# Designing a minibinder against Streptomyces YccC

Our target was YccC, a putative membrane protein from Streptomyces, and the sequence used may be just one of its domains.

Target sequence: MSHHAVDTAAIQRTLDRALAIRSSPLELDELAKLETLLLGHIADLLPVARARIGRLWVGSLEWDRERAVLDRIAAQAQRGLGHGALADISHVTQLARDCRRLLGRQHSAERHRPDTPGARPSQVSEL

The site was a largely helical surface where hydrophobic and small polar side chains lay among several arginines. Against it sat a 64-residue minibinder with two helices.

Starting binder: SRALYEKLERTLRKGQAILDRYDRMIAESGDGETAASLRAEKARALDALLDIADKINPEIVASD

This is the structural model for those sequences.
């Protein structure tokens, strides 16, 4: 499957709109449009995130934690709308947070590339 | 963490029931100042419920 380039600017614009829902009440139509955009962005980001954690030691604590996060994001993306205003706004807001989380993890990984001489792949996260 | 997700789900269900009561009161009031007042109360209730949900959402509290 060919990869589509991740359009970070488009994702950020979607996040800005979605995370402002509470400040600017939205019609159901706009909420549905945001859900569609966010699901598309998550679909673009999630395979990249899964490939990234595939470089971790399978079965390690870090691998298990990262996999669980990604599995939860994928599962929550299946909820849909139509469950009332509170649930629907919460759903779209959570999709935005998930999308921001995936984008932030991708950005962080690019800034902390493991090219340090002598570095081990393990992190000191278990201090 | 599963306990926090279960608490979040219960909170959203209870909150939605509150909002549904507002919708029934608004529908019974017709169009007018009473309905406008109820819509304002509903908007404030929705905002407060979203704040509560955010405070217990494990995805927000787990910051690193």
């Amino acid at each position: 499957m060919s990869h589509h380039a991740v359009d970070t600017a488009a994702i950020q614009r979607t996040l800005d709109r979605a995370l402002a829902i509470r400040s600017s009440p939205l019609e159901l139509d706009e909420l549905a449009k945001l859900e569609t955009l966010l699901l598309g962005h998550i679909a673009d980001l999630l395979p990249v995130a899964r490939a990234r954690i595939g470089r971790l030691w399978v079965g390690s604590l870090e691998w298990d934690r990262e996999r669980a996060v990604l599995d939860r994001i994928a599962a929550q993306a299946q909820r849909g709308l139509g469950h009332g205003a509170l649930a629907d706004i919460s759903h779209v807001t959570q999709l935005a947070r998930d999308c921001r989380r995936l984008l932030g993890r991708q950005h962080s990984a690019e800034r902390h590339r493991p090219d340090t001489p002598g570095a081990r792949p393990s992190q000191v996260s278990e201090l | 963490s599963r306990a926090l997700y279960e608490k979040l789900e219960r909170t959203l269900r209870k909150g939605q029931a509150i909002l549904d009561r507002y919708d029934r009161m608004i529908a019974e009031s017709g169009d007018g100042e009473t309905a406008a007042s109820l819509r304002a109360e509903k908007a404030r209730a929705l905002d407060a419920l979203l704040d509560i949900a955010d405070k217990i959402n494990p995805e927000i509290v787990a910051s690193d």

All the structures and binding effects described here were computed, and none was measured.

In the starting model, binder residues L12, L19, L46, L49 and L50 gathered around the target's L86. Along the binder's second helix, D47, D51 and D54 formed salt bridges with target R22.

## Trial 1: P58A

We began with P58A, late in the second helix, and the modelled interface improved greatly. Neither proline nor alanine kept a steady contact with the target, but other contacts shifted. Among the changes, binder L12 settled against target A87 and binder D64 paired with target R72, while binder Q16 stopped resting on target G84.

Proline lacks the backbone NH that a helix uses for hydrogen bonding, so alanine may have let this end of the binder sit better. P58A was carried forward.

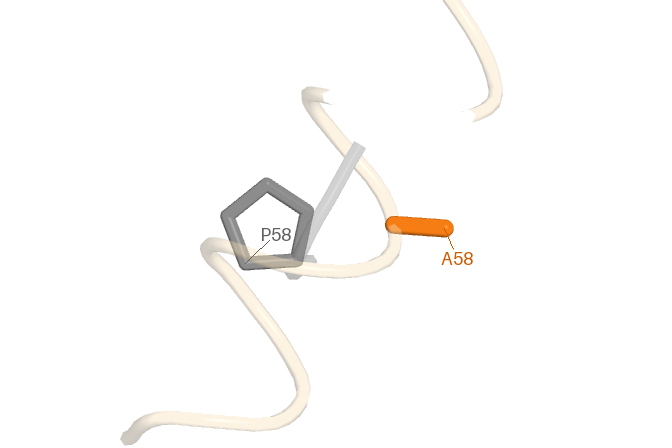
P58A, with the old side chain gray and the new one orange; target residues, blue in the close-ups, are too distant to appear here. These views use one predicted model apiece and draw its polar contacts as dashes; a bond that most other predictions lack is treated as absent in the text.

## Trial 2: L50A

With L50A, in the second helix, the binder was predicted to bind far more weakly. Leucine had nestled against target R22, L86, I89 and S90, whereas alanine reached only R22. Binder L46 picked up a contact with target I89, but that apparently could not replace the missing hydrophobic bulk.

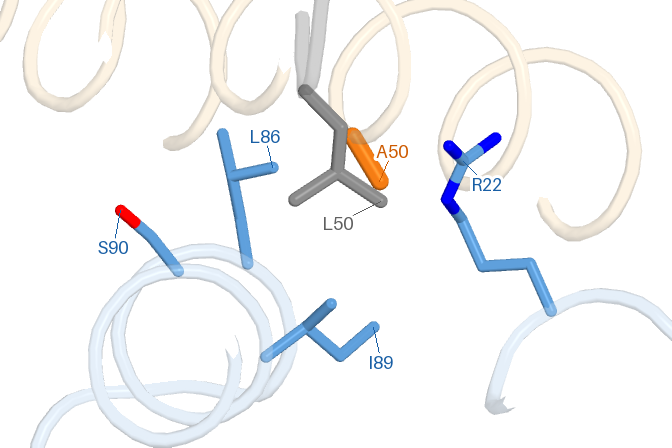
L50A beside target R22, L86, I89 and S90.

## Trial 3: D51M

Next door, D51M was strongly disfavored by the calculation. Aspartate had formed a salt bridge with target R22, which methionine merely brushed, and binder D47 lost its backbone hydrogen bond to the same arginine. The negative charge probably helped hold this cluster together.

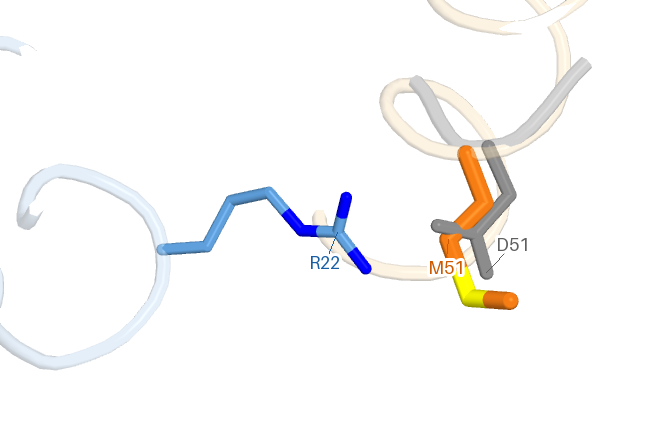
D51M beside target R22.

## Trial 4: L8E

Over on the first helix, L8E made the modelled interaction much weaker. Leucine had only grazed target R79, and glutamate grazed R79 and Q94 without forming a salt bridge. Binder L50 also lost contact with target S90. These small changes hardly explained the size of the effect, though leucine may have supported the binder's own fold.

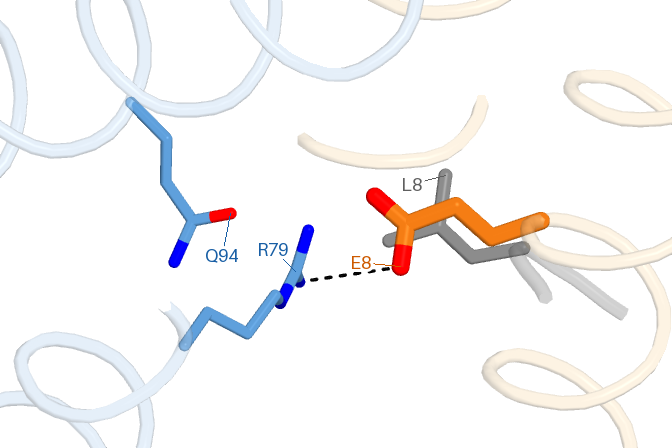
L8E with target R79 and Q94.

## Trial 5: L8W

At the same position, L8W was predicted to weaken binding, although less than glutamate had. Tryptophan lay against target S90 and Q94, which leucine had not reached, so added contact was no guarantee of improvement. Perhaps leucine suited the local packing better than either a charge or a bulky ring.

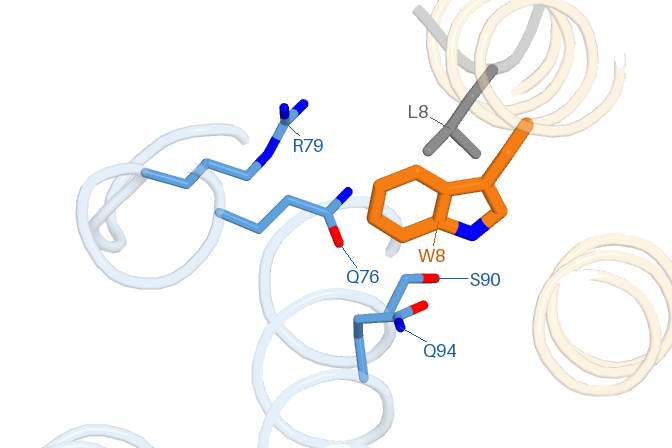
L8W among target Q76, R79, S90 and Q94.

## Trial 6: Y5D

With Y5D, early in the first helix, the modelled interface deteriorated. Tyrosine had rested on target Q76, while aspartate only skimmed Q76 and R72. The short acid seemingly gave up a broad packing surface without getting a salt bridge in return.

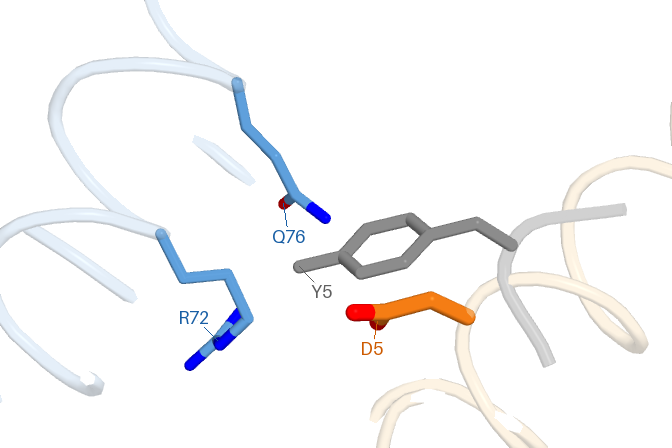
Y5D near target R72 and Q76.

## Trial 7: D54I

Back on the second helix, D54I was predicted to weaken binding greatly. Aspartate had made salt bridges to both R22 and R97 of the target. Isoleucine instead leaned on target T93 and R97, and binder L46 came away from target L86. Nonpolar contact was probably a poor substitute for a charge placed between arginines.

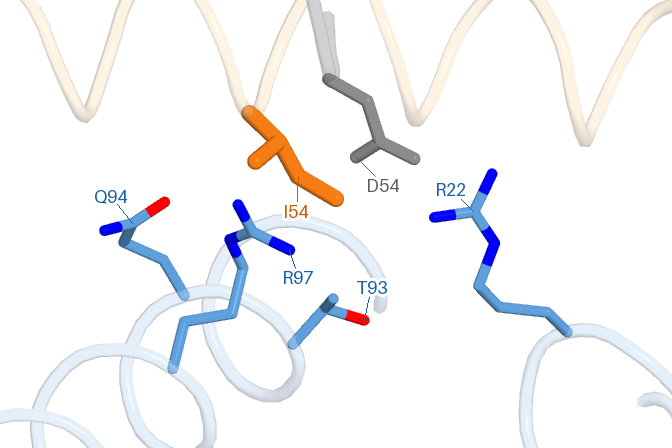
D54I with target R22, T93, Q94 and R97.

## Trial 8: L49V/V61D

The pair L49V/V61D, both in the second helix, left the modelled interaction much weaker. Valine at binder position 49 still touched target L86. At position 61, where valine had made only glancing contacts, aspartate formed salt bridges with target R72, R97 and R101 and a hydrogen bond with Q94.

Why was that not enough? The new acid also lay near the like charge of target D98, and binder L50 lost target S90. Repulsion or the smaller side chain at 49 could have been responsible, but neither mutation was tested alone.

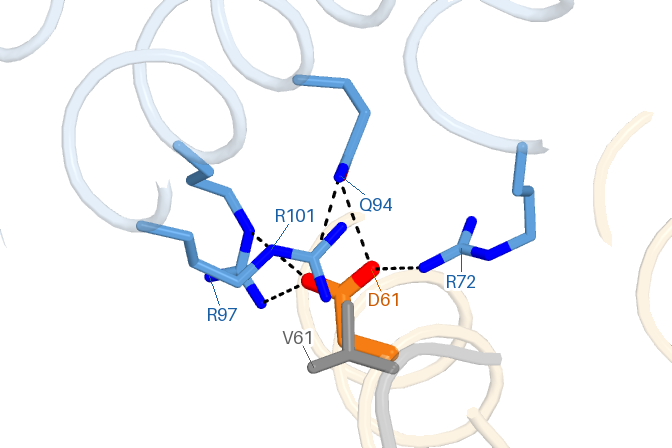
V61D among target R72, Q94, R97 and R101.

## Trial 9: L19E

L19E, in the first helix, was heavily disfavored by the calculation. In the best design so far, this leucine only lightly touched target L86. The variant could not be placed reliably on the target, so its contacts were unknown, but a charge at the edge of the hydrophobic patch may have been costly.

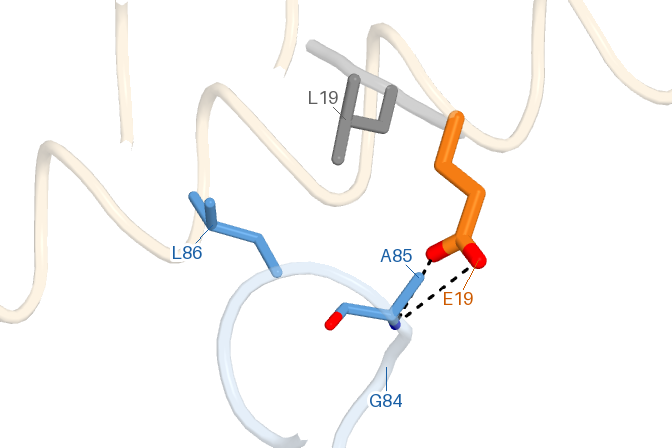
L19E near target G84, A85 and L86.

## Trial 10: T11S/S29A

With T11S/S29A, both in the first helix, the binder was predicted to bind more tightly. Serine at binder position 11 brushed target L86 just as threonine had, and position 29 had no lasting target contact before or after. Binder Q16 regained its contact with target G84.

Alanine's preference for helices may have helped, but the contacts offered no clear explanation, and neither mutation could be credited separately. Both joined P58A in the best design so far.

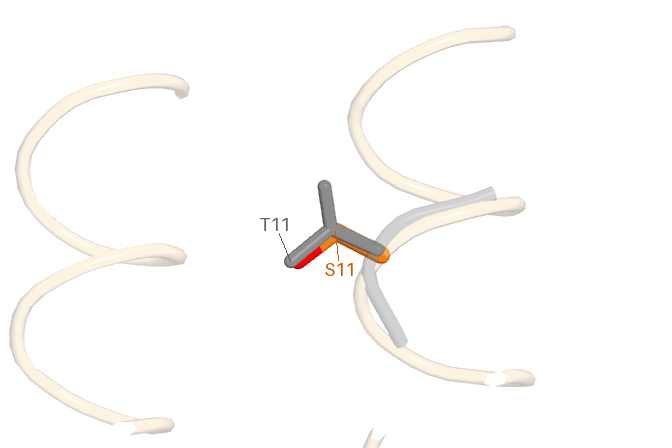
T11S, with no target residue near enough to be drawn.

## Trial 11: A53Q

After A53Q, in the second helix, the modelled interface deteriorated sharply. Alanine had scarcely met target S90, and glutamine made a hydrogen bond to it. However, binder Y5 and N57 both lost their hold on target Q76, suggesting that making room for the longer side chain disturbed the fit elsewhere.

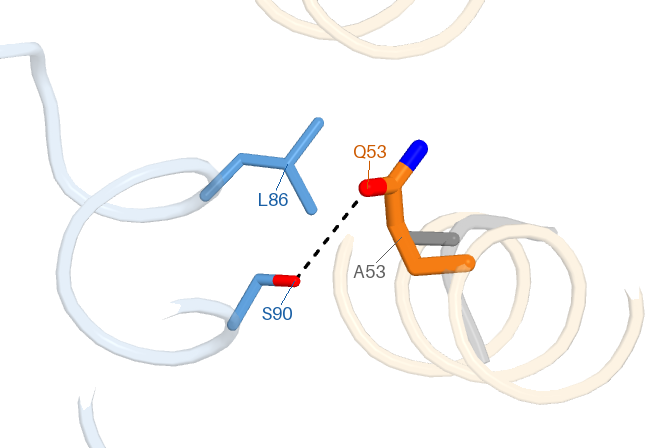
A53Q beside target L86 and S90.

## Trial 12: Q16M

The first-helix mutation Q16M was predicted to weaken binding severely. Glutamine had lain against target G84 and hydrogen-bonded to the backbone of A85 and L86. With methionine, no dependable arrangement of the complex emerged. Methionine is similar in size but lacks the amide, so those hydrogen bonds probably helped position the binder.

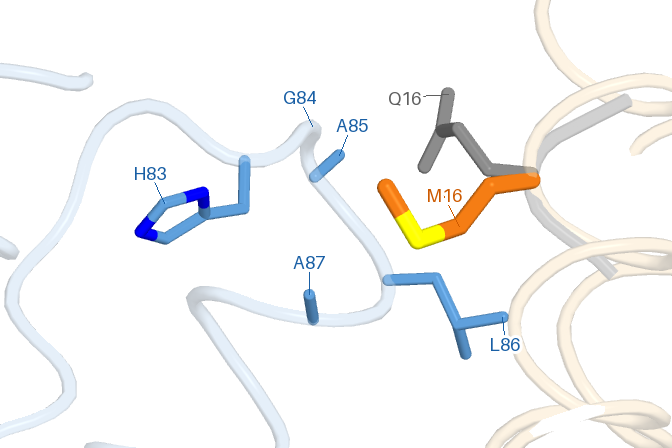
Q16M laid onto the earlier design's pose, with target H83, G84, A85, L86 and A87.

## Trial 13: L50E/D51M

Combining L50E/D51M gave a design predicted to bind far more weakly. Its position on the target was uncertain, so we could only reason from what had been removed: leucine's packing around target L86 and I89, and aspartate's salt bridge to target R22. D51M had already been disfavored alone, and the share due to L50E remained unknown.

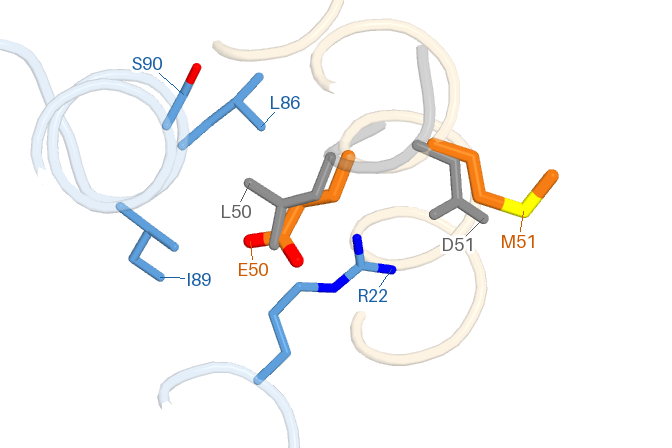
L50E/D51M superimposed on the earlier design's pose, with target R22, L86, I89 and S90.

## Trial 14: Q16E/L50R

Q16E/L50R changed both helices and was strongly disfavored by the calculation. Again, the model gave no trustworthy placement. Glutamate lacks glutamine's side-chain hydrogen-bond donor, and arginine put a charge where leucine had met target L86 and I89. Either or both could have mattered.

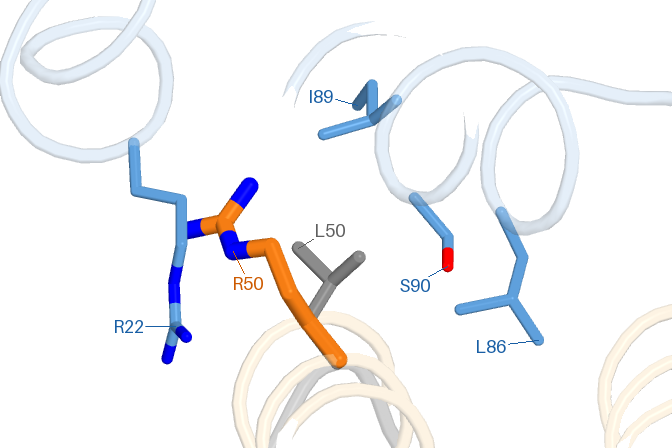
L50R, with the variant overlaid on the earlier design's pose, beside target R22, L86, I89 and S90.

## Trial 15: D64V

With D64V, in the loop at the binder's C-terminus, the modelled interaction got stronger. Aspartate had touched target V69 and R72 and formed salt bridges with R72 and R101. Valine gave up the bridges, kept the packing and extended it to target A68.

Exposed salt bridges on a flexible end often contribute little, so a nonpolar side chain may have been a better match for the target's alanine and valine. D64V was carried forward.

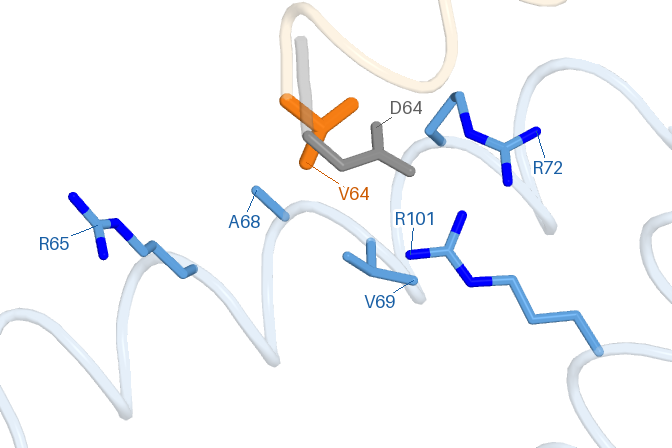
D64V with target R65, A68, V69, R72 and R101.

## Trial 16: N57R

N57R, in the second helix, made the modelled interface deteriorate. Asparagine had hydrogen-bonded to target Q76, whereas arginine bonded to target S90, and both rested against Q94. Binder V64 meanwhile lost contact with target V69 and R72, so the longer side chain may have displaced the binder's tail.

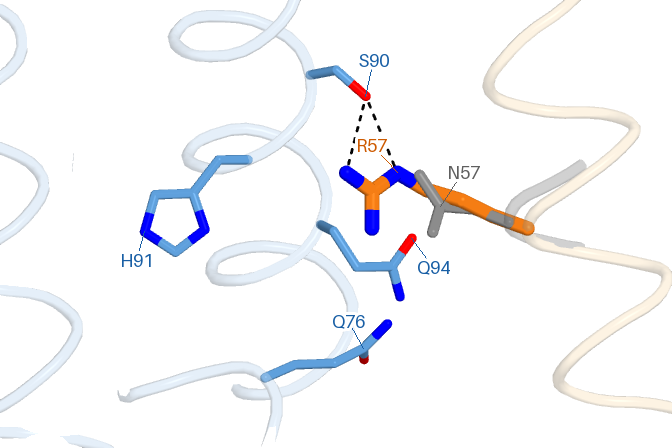
N57R among target Q76, S90, H91 and Q94.

## The final design: T11S/S29A/P58A/D64V

The overall best came from trial 15. It was predicted to bind far more tightly than the starting design, and its interface was modelled with confidence.

Final binder: SRALYEKLERSLRKGQAILDRYDRMIAEAGDGETAASLRAEKARALDALLDIADKINAEIVASV

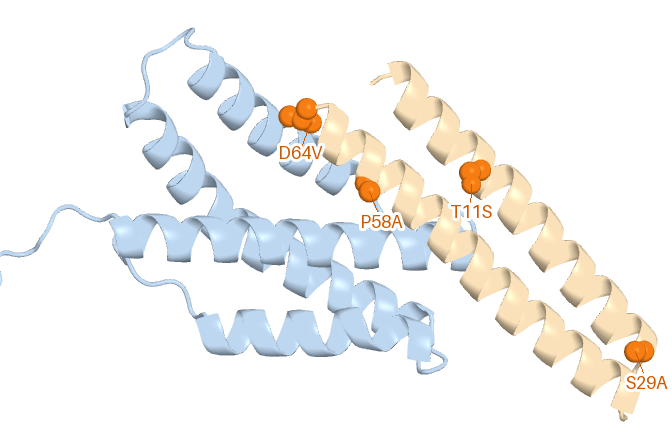
The whole final complex, with the target pale blue, the binder pale orange and the side chains that differ from the start as orange spheres.

## What this target wants from a binder

The predictions favored a hydrophobic center, with binder L12, L49 and L50 around target L86, and L50 large enough to reach I89. Beside it, they favored binder Q16 bonding to the target's backbone, and acids at binder positions 51 and 54, alongside D47, facing target R22, with D54 also engaging R97. Farther out, binder Y5 and N57 held target Q76, and a nonpolar V64 met target A68, V69 and R72. Just off the interface, alanine was preferred to proline at binder position 58.

The calculation disfavored acids at binder positions 5, 8 and 19, the larger side chains tried at 8, 53 and 57, and every replacement tried at 16, 50, 51 and 54. New contacts often came with weaker predicted binding when existing ones were lost, while the favored mutations left the central side chains intact.